# Mutating a nanobody against a heme NO-binding domain protein

The target is a heme NO-binding domain-containing protein from Myxococcota.

Target sequence: MLGVVFTELVEMIEGELPAGEAEAVIQPGSLSRGGAYTALGRYPAEELVGIVQRLAAHSGQPLEHWLRAFGAHLLPRFMERWPALFEGVESAFDLLEGLEDRVHATVRRLYPQAELPRFEVRRDGDRELVLVYRSERAMADLARGLLEAAVAHWGEPMEIGEEDLSGGARTEVRFTLRSRSP

Starting nanobody, numbered sequentially along the chain: QVQLVESGGGLVQAGGSLKVSCAASGRTISLYSLAWFRQAPGKEREFVSGISFLGRTYYADSVKGRFTISRDNTKNTVSLQMDSLKPEDTAVYYCAASLGSSRRIESESEYNYWGQGTQVTVSS

Folding the sequences together gives this model.
């Protein structure tokens, strides 16, 4: 997983918790990295989930709440960091349709060893988009948060449906985005 | 895009109370950090109070103990209860919103969405 995801999670937690509590959530005892996260580093996805699990325990809110909240945090931060990737994007559908061809290809060029989630996207005009998200780590709640933030950013009246295609494991999730506009 | 509309402003005597509210239209605010700023005539806009999308509340020193920020995700509103009002609290009060966490809740540059403001006037 790209180190920038970890640095953004640390920034979110440090902005929301007092310093001592934030440190306890982020760095409990011995960590495998031996220091702070860097944006150019690579770290196991399990380490990200571990931080969010500790945040969930600290707050009394479930893991899926925080993964979804973190997904919503990430989108505006990616827009600030990589504005060229979003140039000419005028809707959530435009963004999602271009994920594999433009966004992931560009990220792989900048970060050749990046591990990126796999999507299949199918768009039916401006009324419906279907996105199938596949992940080894069941990060569907983070993906949901990113989708919600995209819809909110472009101000589109959308319904987001989801269906777990993996029998409860959430390793393959179908998101259906439907416009509520006539 | 979030549209914010403030309400509840008005004229109140010093020592009185007033509640201003901010309604978001078209979107749920549950993913947003929200803040109140105010601007008195001839002064720069200043932070009053904030509430993160995670529920943490913040107050400027000048209003601590007198003002209470709250959010209601069911009604899609953020409110500011203002007690023990002083003439120096007279200002236009603006609601502001940022998607996700605000890195600096007190900085107006961190907020992407703003209401038109509501006038609060505290007479002596």

All structures and outcomes here come from modelled interfaces, so every statement about binding is a prediction rather than a measurement.

## Step 1: Phe53 to Arg

The nanobody's Phe53, in CDR2, rests against the target's Ala69. With Arg in its place, the modelled interaction gets much weaker, and the starting design remains the running best. The variant has no reliable placement on the target. A flexible, charged side chain is probably a poor substitute for a flat ring against alanine's nonpolar methyl group.

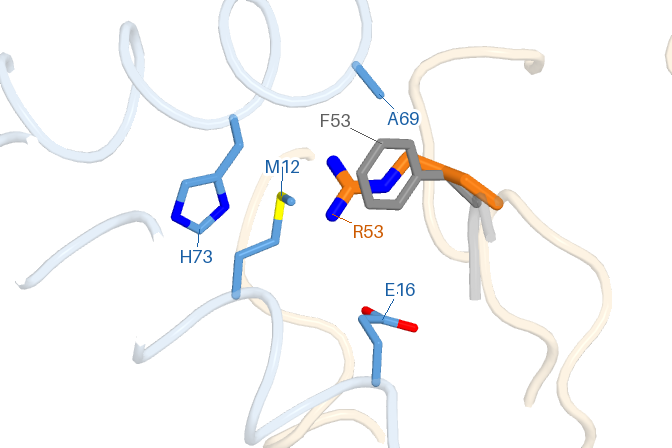
Phe53 to Arg, laid onto the earlier design's pose near target Met12, Glu16, Ala69 and His73, with the old side chain gray, the new one orange and target residues blue. The close-ups each come from a single predicted structure, whose polar contacts are dashed; the text goes by what most predictions agree on, which may be fewer bonds.

## Step 2: Leu54 to Tyr, Leu99 to Val

Leu54 in CDR2 nestles against target Glu16, Trp66 and Ala69, while Leu99 in CDR3 touches target Ala149. The pair is strongly disfavored by the calculation and dropped. The model cannot settle on a binding position. Tyr may be too bulky beside Trp66, but this step cannot separate the two mutations.

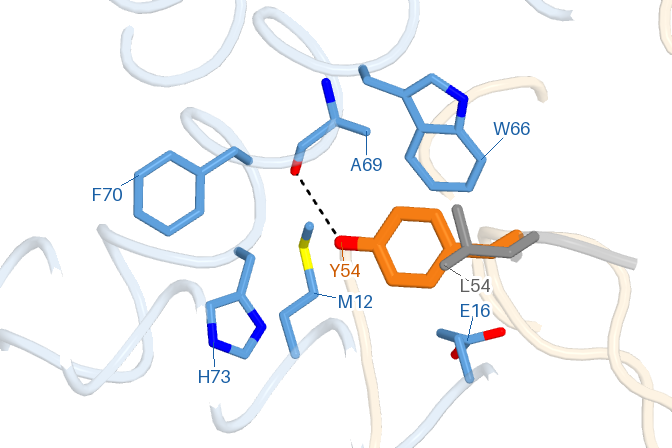
Leu54 to Tyr, with target Glu16, Trp66, Ala69 and Phe70.

## Step 3: Ser52 to Thr, Phe53 to Ala

In CDR2, Ser52 hydrogen-bonds to target Glu16, and Phe53 covers target Ala69. This variant comes out far behind in the prediction and is discarded. No dependable complex emerges. Thr keeps a hydroxyl but adds a methyl, while Ala removes the ring, and either could be responsible.

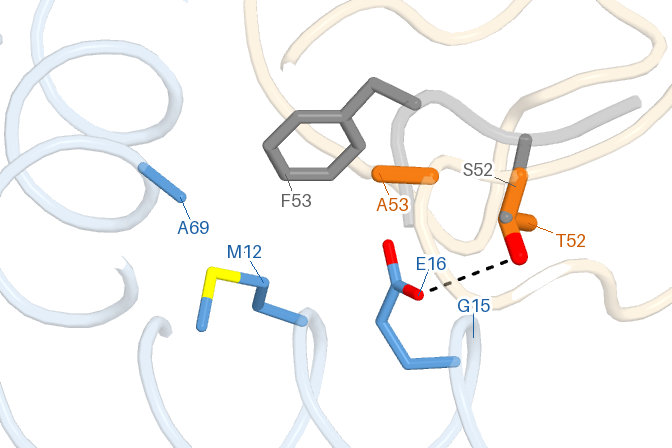
Ser52 to Thr and Phe53 to Ala, with target Met12, Gly15, Glu16 and Ala69.

## Step 4: Arg27 to His, Ser102 to Tyr

Arg27 in CDR1 lies against target Gly155 and Glu156 and hydrogen-bonds to their backbone, while Ser102 in CDR3 has no lasting contact. The calculation heavily disfavors the pair, so neither is kept. The binding position becomes uncertain. His may lack Arg's reach, or Tyr may crowd the loop.

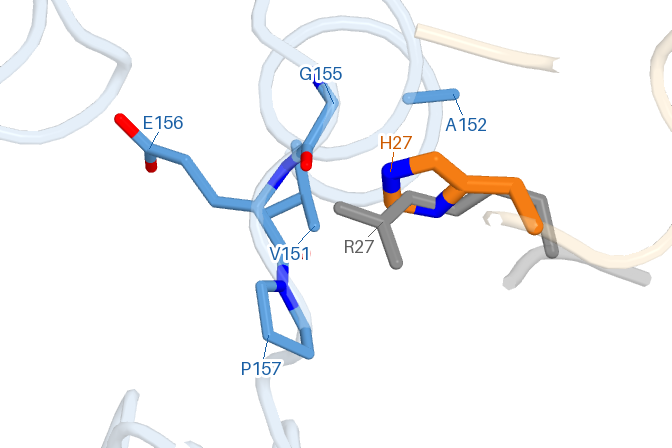
Arg27 to His, with target Ala152, Gly155, Glu156 and Pro157.

## Step 5: Tyr32 to His

Tyr32 in CDR1 only grazes target Ala152. The modelled interaction gets much weaker with His, and Tyr stays. The variant cannot be placed with confidence, which losing so faint a contact does not explain.

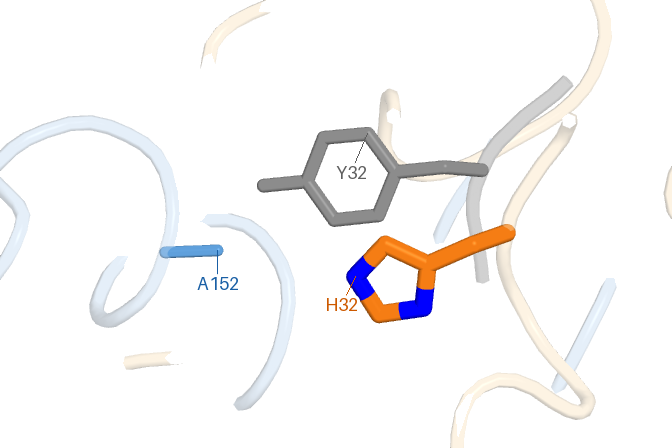
Tyr32 to His, with target Ala152.

## Step 6: Tyr58 to Gln, Arg103 to Glu

Tyr58 in CDR2 hydrogen-bonds to the backbone of target Gly15. Arg103 in CDR3 forms a salt bridge with target Glu80 and leans on the like-charged Arg77. Together the mutations come out far behind in the prediction and are set aside. There is no trustworthy structure to inspect. Glu103 could be repelled by Glu80, and Gln58 might miss Gly15.

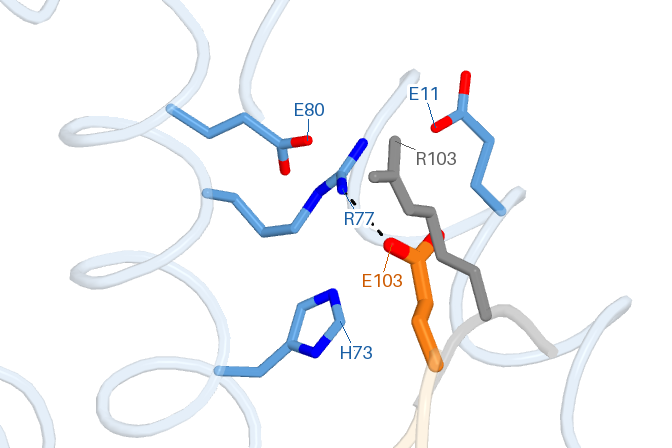
Arg103 to Glu, with target Glu11, His73, Arg77 and Glu80.

## Step 7: Phe53 to Leu

Leu replaces the CDR2 ring that sits on target Ala69. The calculation disfavors it, and the starting design is still the running best. Again the placement is unreliable. Since Leu is also nonpolar, hydrophobicity alone seems insufficient here, and a flat aromatic face may matter.

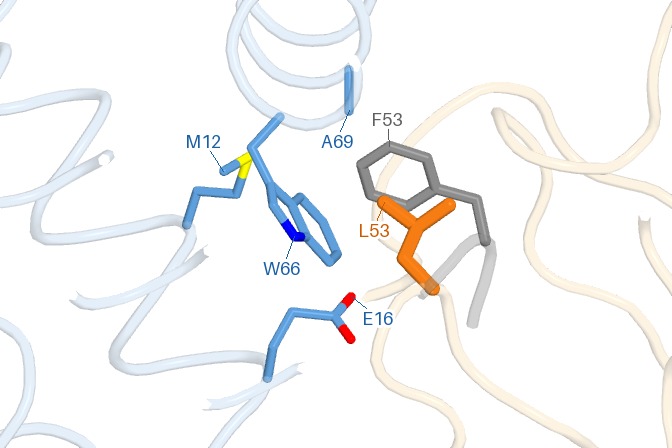
Phe53 to Leu, with target Met12, Glu16, Trp66 and Ala69.

## Step 8: Phe53 to Tyr

This mutation adds a hydroxyl to the same ring over target Ala69. The modelled interaction gets stronger, and the variant becomes the running best.

Tyr53 keeps the packing and adds a hydrogen bond to the backbone of Ala69, although the nanobody's Arg103 loses its salt bridge to target Glu80. The likely advantage is that Tyr preserves the aromatic face that Arg, Ala and Leu lack while gaining a polar anchor.

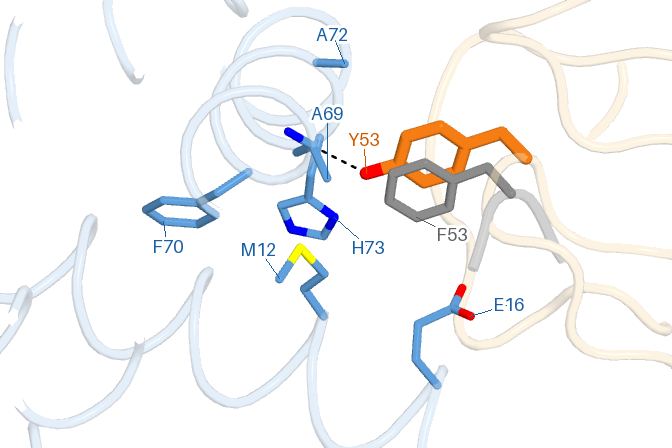
Phe53 to Tyr, with target Ala69, Phe70, Ala72 and His73.

## Step 9: Leu31 to Phe, Leu99 to Val

In the running best, Leu31 in CDR1 touches target Glu148 and Ala152, and Leu99 in CDR3 touches target His153. The pair is favored by the calculation, and both mutations are carried forward.

The nanobody shifts on the target. Phe31 spreads across Ala72, Glu148, Ala149 and Ala152, while Val99 sits against Pro76, Arg77 and Glu80, its backbone hydrogen-bonding to Arg77. Elsewhere, Arg27 gains a hydrogen bond to target His153, Thr28 meets target Ala152, and Tyr53 reaches target His73. Tyr32 loses a hydrogen bond to the Ala152 backbone, and Ser101 stops packing against His73.

Small alanines plausibly leave room for a broad ring, but neither mutation can take sole credit. Val99 also appeared in step 2, so that loss probably reflects Tyr54 or the different surroundings.

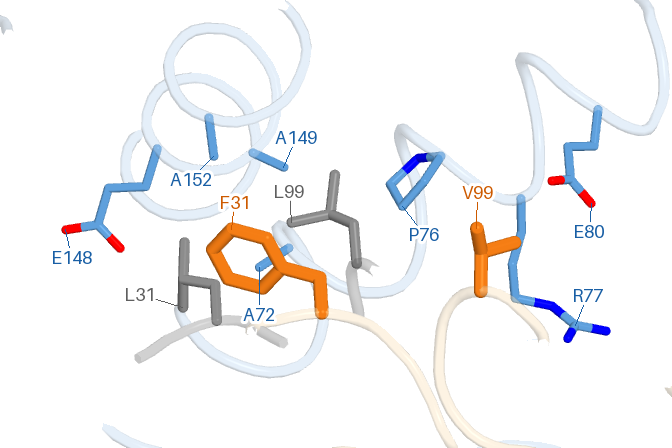
Leu31 to Phe and Leu99 to Val, with target Ala72, Pro76, Arg77, Glu80, Glu148, Ala149 and Ala152.

## Step 10: Tyr32 to Phe, Ser98 to Arg

Neither Tyr32 in CDR1 nor Ser98 in CDR3 now touches the target consistently. The double mutant comes out ahead in the prediction and takes over as the running best.

Arg98 forms a salt bridge with target Glu11, though it also approaches the positive Arg77. Phe32 has no lasting contact. The backbones of Val99 and Ser101 lose their hydrogen bonds to Arg77, and the nanobody's Asn112 loses its bond to target Glu80. The new charge pair may outweigh these costs, but an indirect contribution from Phe32 remains possible.

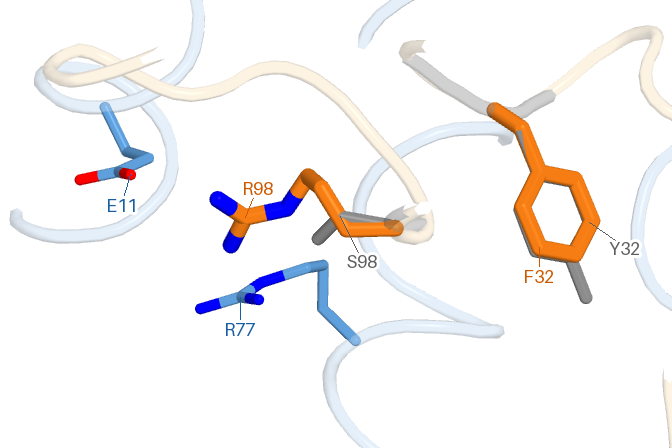
Ser98 to Arg and Tyr32 to Phe, with target Glu11 and Arg77.

## Step 11: Phe31 to Asn

Phe31 covers target Ala72, Glu148, Ala149 and Ala152. Asn is disfavored by the calculation, so Phe remains. Asn31 hydrogen-bonds to the Ala72 backbone, but the ring's packing disappears, as does the contact between the nanobody's Thr28 and Ala152. A polar bond apparently cannot replace broad coverage of this alanine-rich patch.

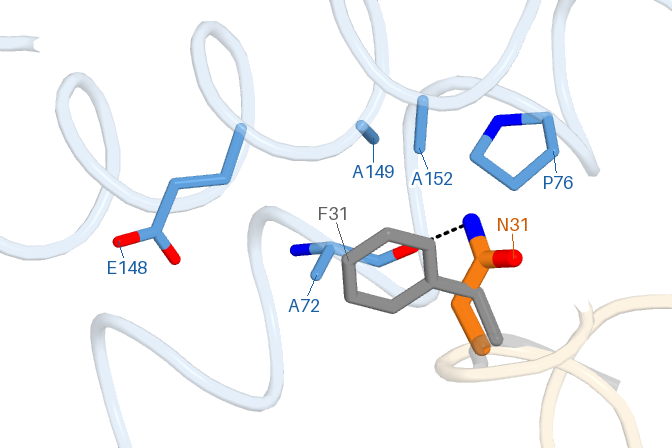
Phe31 to Asn, with target Ala72, Pro76, Glu148, Ala149 and Ala152.

## Step 12: Val99 to Met

Val99 fits against target Pro76, Arg77 and Glu80. With Met, the modelled interaction gets much weaker, and Val is retained.

Met99 touches only Pro76. Arg98 trades its salt bridge with target Glu11 for one with Glu80, and the nanobody's Tyr113 loses its hydrogen bond to Glu80. Leu54 gains contact with target Met12. The longer side chain probably fits this spot poorly and unsettles the neighboring CDR3 contacts.

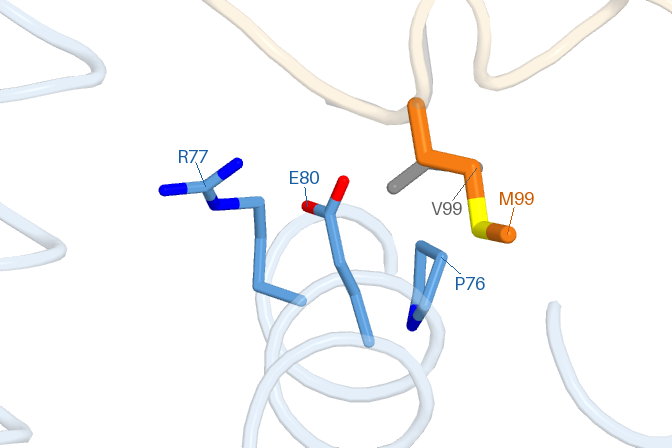
Val99 to Met, with target Pro76, Arg77 and Glu80.

## Step 13: Phe31 to Tyr

A hydroxyl is added to the CDR1 ring lying on target Ala72, Glu148, Ala149 and Ala152. The prediction is essentially unchanged, and the running best keeps Phe. Tyr31 still covers the alanines but no longer touches Glu148. Unlike at position 53, the hydroxyl gains no hydrogen bond to the target, suggesting that the ring does the work.

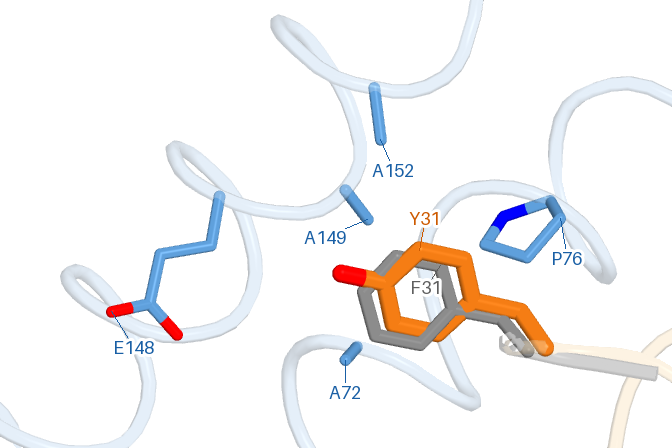
Phe31 to Tyr, with target Ala72, Pro76, Glu148, Ala149 and Ala152.

## Step 14: Ser52 to Met, Ser101 to Gly

Both serines hydrogen-bond to target Glu16. Ser101, in CDR3, also tucks against target Met12 and Glu16 and bonds to His73 through its backbone. The variant falls far behind in the prediction and is dropped. The model finds no convincing placement. Both hydroxyls that served Glu16 are gone, a plausible cause, though their separate contributions are unknown.

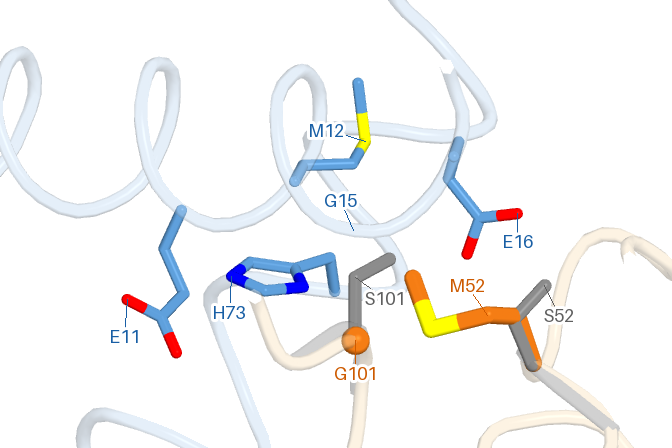
Ser101 to Gly and Ser52 to Met, laid onto the earlier design's pose near target Met12, Gly15, Glu16 and His73.

## Step 15: Ser101 to Lys

This time Ser101 changes alone, in its site among target Met12, Glu16 and His73. Lys is strongly disfavored by the calculation, and Ser stays. No reliable complex forms in the model. Although Lys could in principle pair with Glu16, the site probably needs a small hydrogen-bonding side chain, which neither Lys nor Gly supplies.

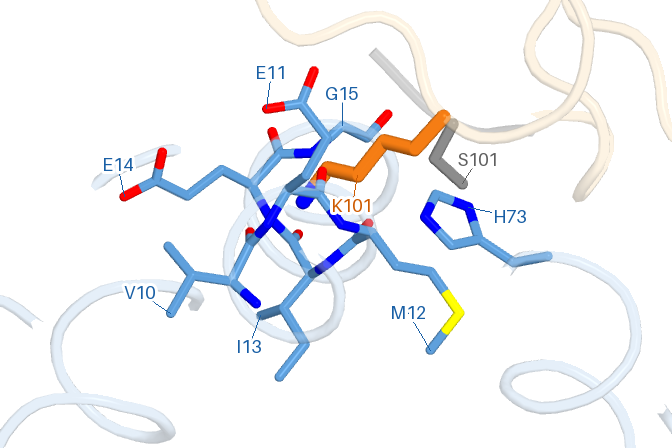
Ser101 to Lys, laid onto the earlier design's pose near target Glu11, Met12, Gly15 and His73.

## The overall best design

The best design comes from step 10 and carries Phe31, Phe32, Tyr53, Arg98 and Val99. It comes out far ahead of the start in the prediction, with a confidently modelled interface.

Final sequence: QVQLVESGGGLVQAGGSLKVSCAASGRTISFFSLAWFRQAPGKEREFVSGISYLGRTYYADSVKGRFTISRDNTKNTVSLQMDSLKPEDTAVYYCAARVGSSRRIESESEYNYWGQGTQVTVSS

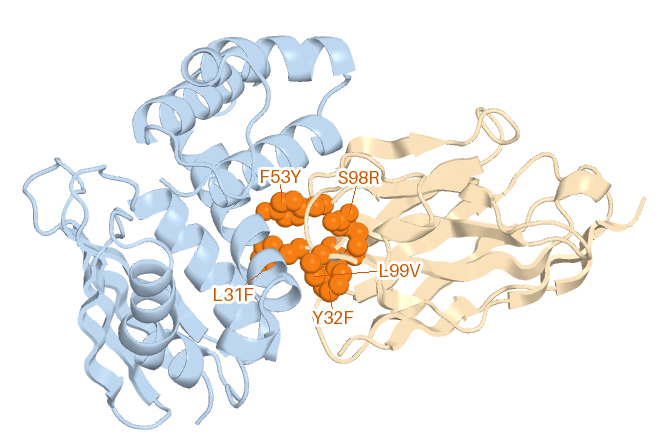
The whole final complex, with the target pale blue, the nanobody pale orange and side chains that differ from the start as orange spheres.

## What this target wants from a binder

The predictions favor aromatic rings over the target's helical alanines: Tyr at nanobody position 53, where it also bonds to the Ala69 backbone, and Phe or Tyr at 31, across Ala72, Ala149 and Ala152. At 99, compact Val suits the surface formed by target Pro76, Arg77 and Glu80.

Around target Glu16, the favored design keeps small hydroxyl side chains at 52 and 101, with Leu54 reaching target Trp66. Arg98 and Arg103 both pair with target Glu11, and Arg103 also with Glu14. Further hydrogen bonds link the nanobody's Arg27, Arg56, Tyr58 and Tyr113 to target His153, Leu17, Gly15 and Glu80, respectively. Of these positions, only 101 is tested alone, so support for the others is less direct.

The predictions argue against Arg or Leu at 53, Asn at 31, His at 32, Met at 99 and Lys at 101. Even beside an acidic target residue, a positive charge seems to help only where there is room for it.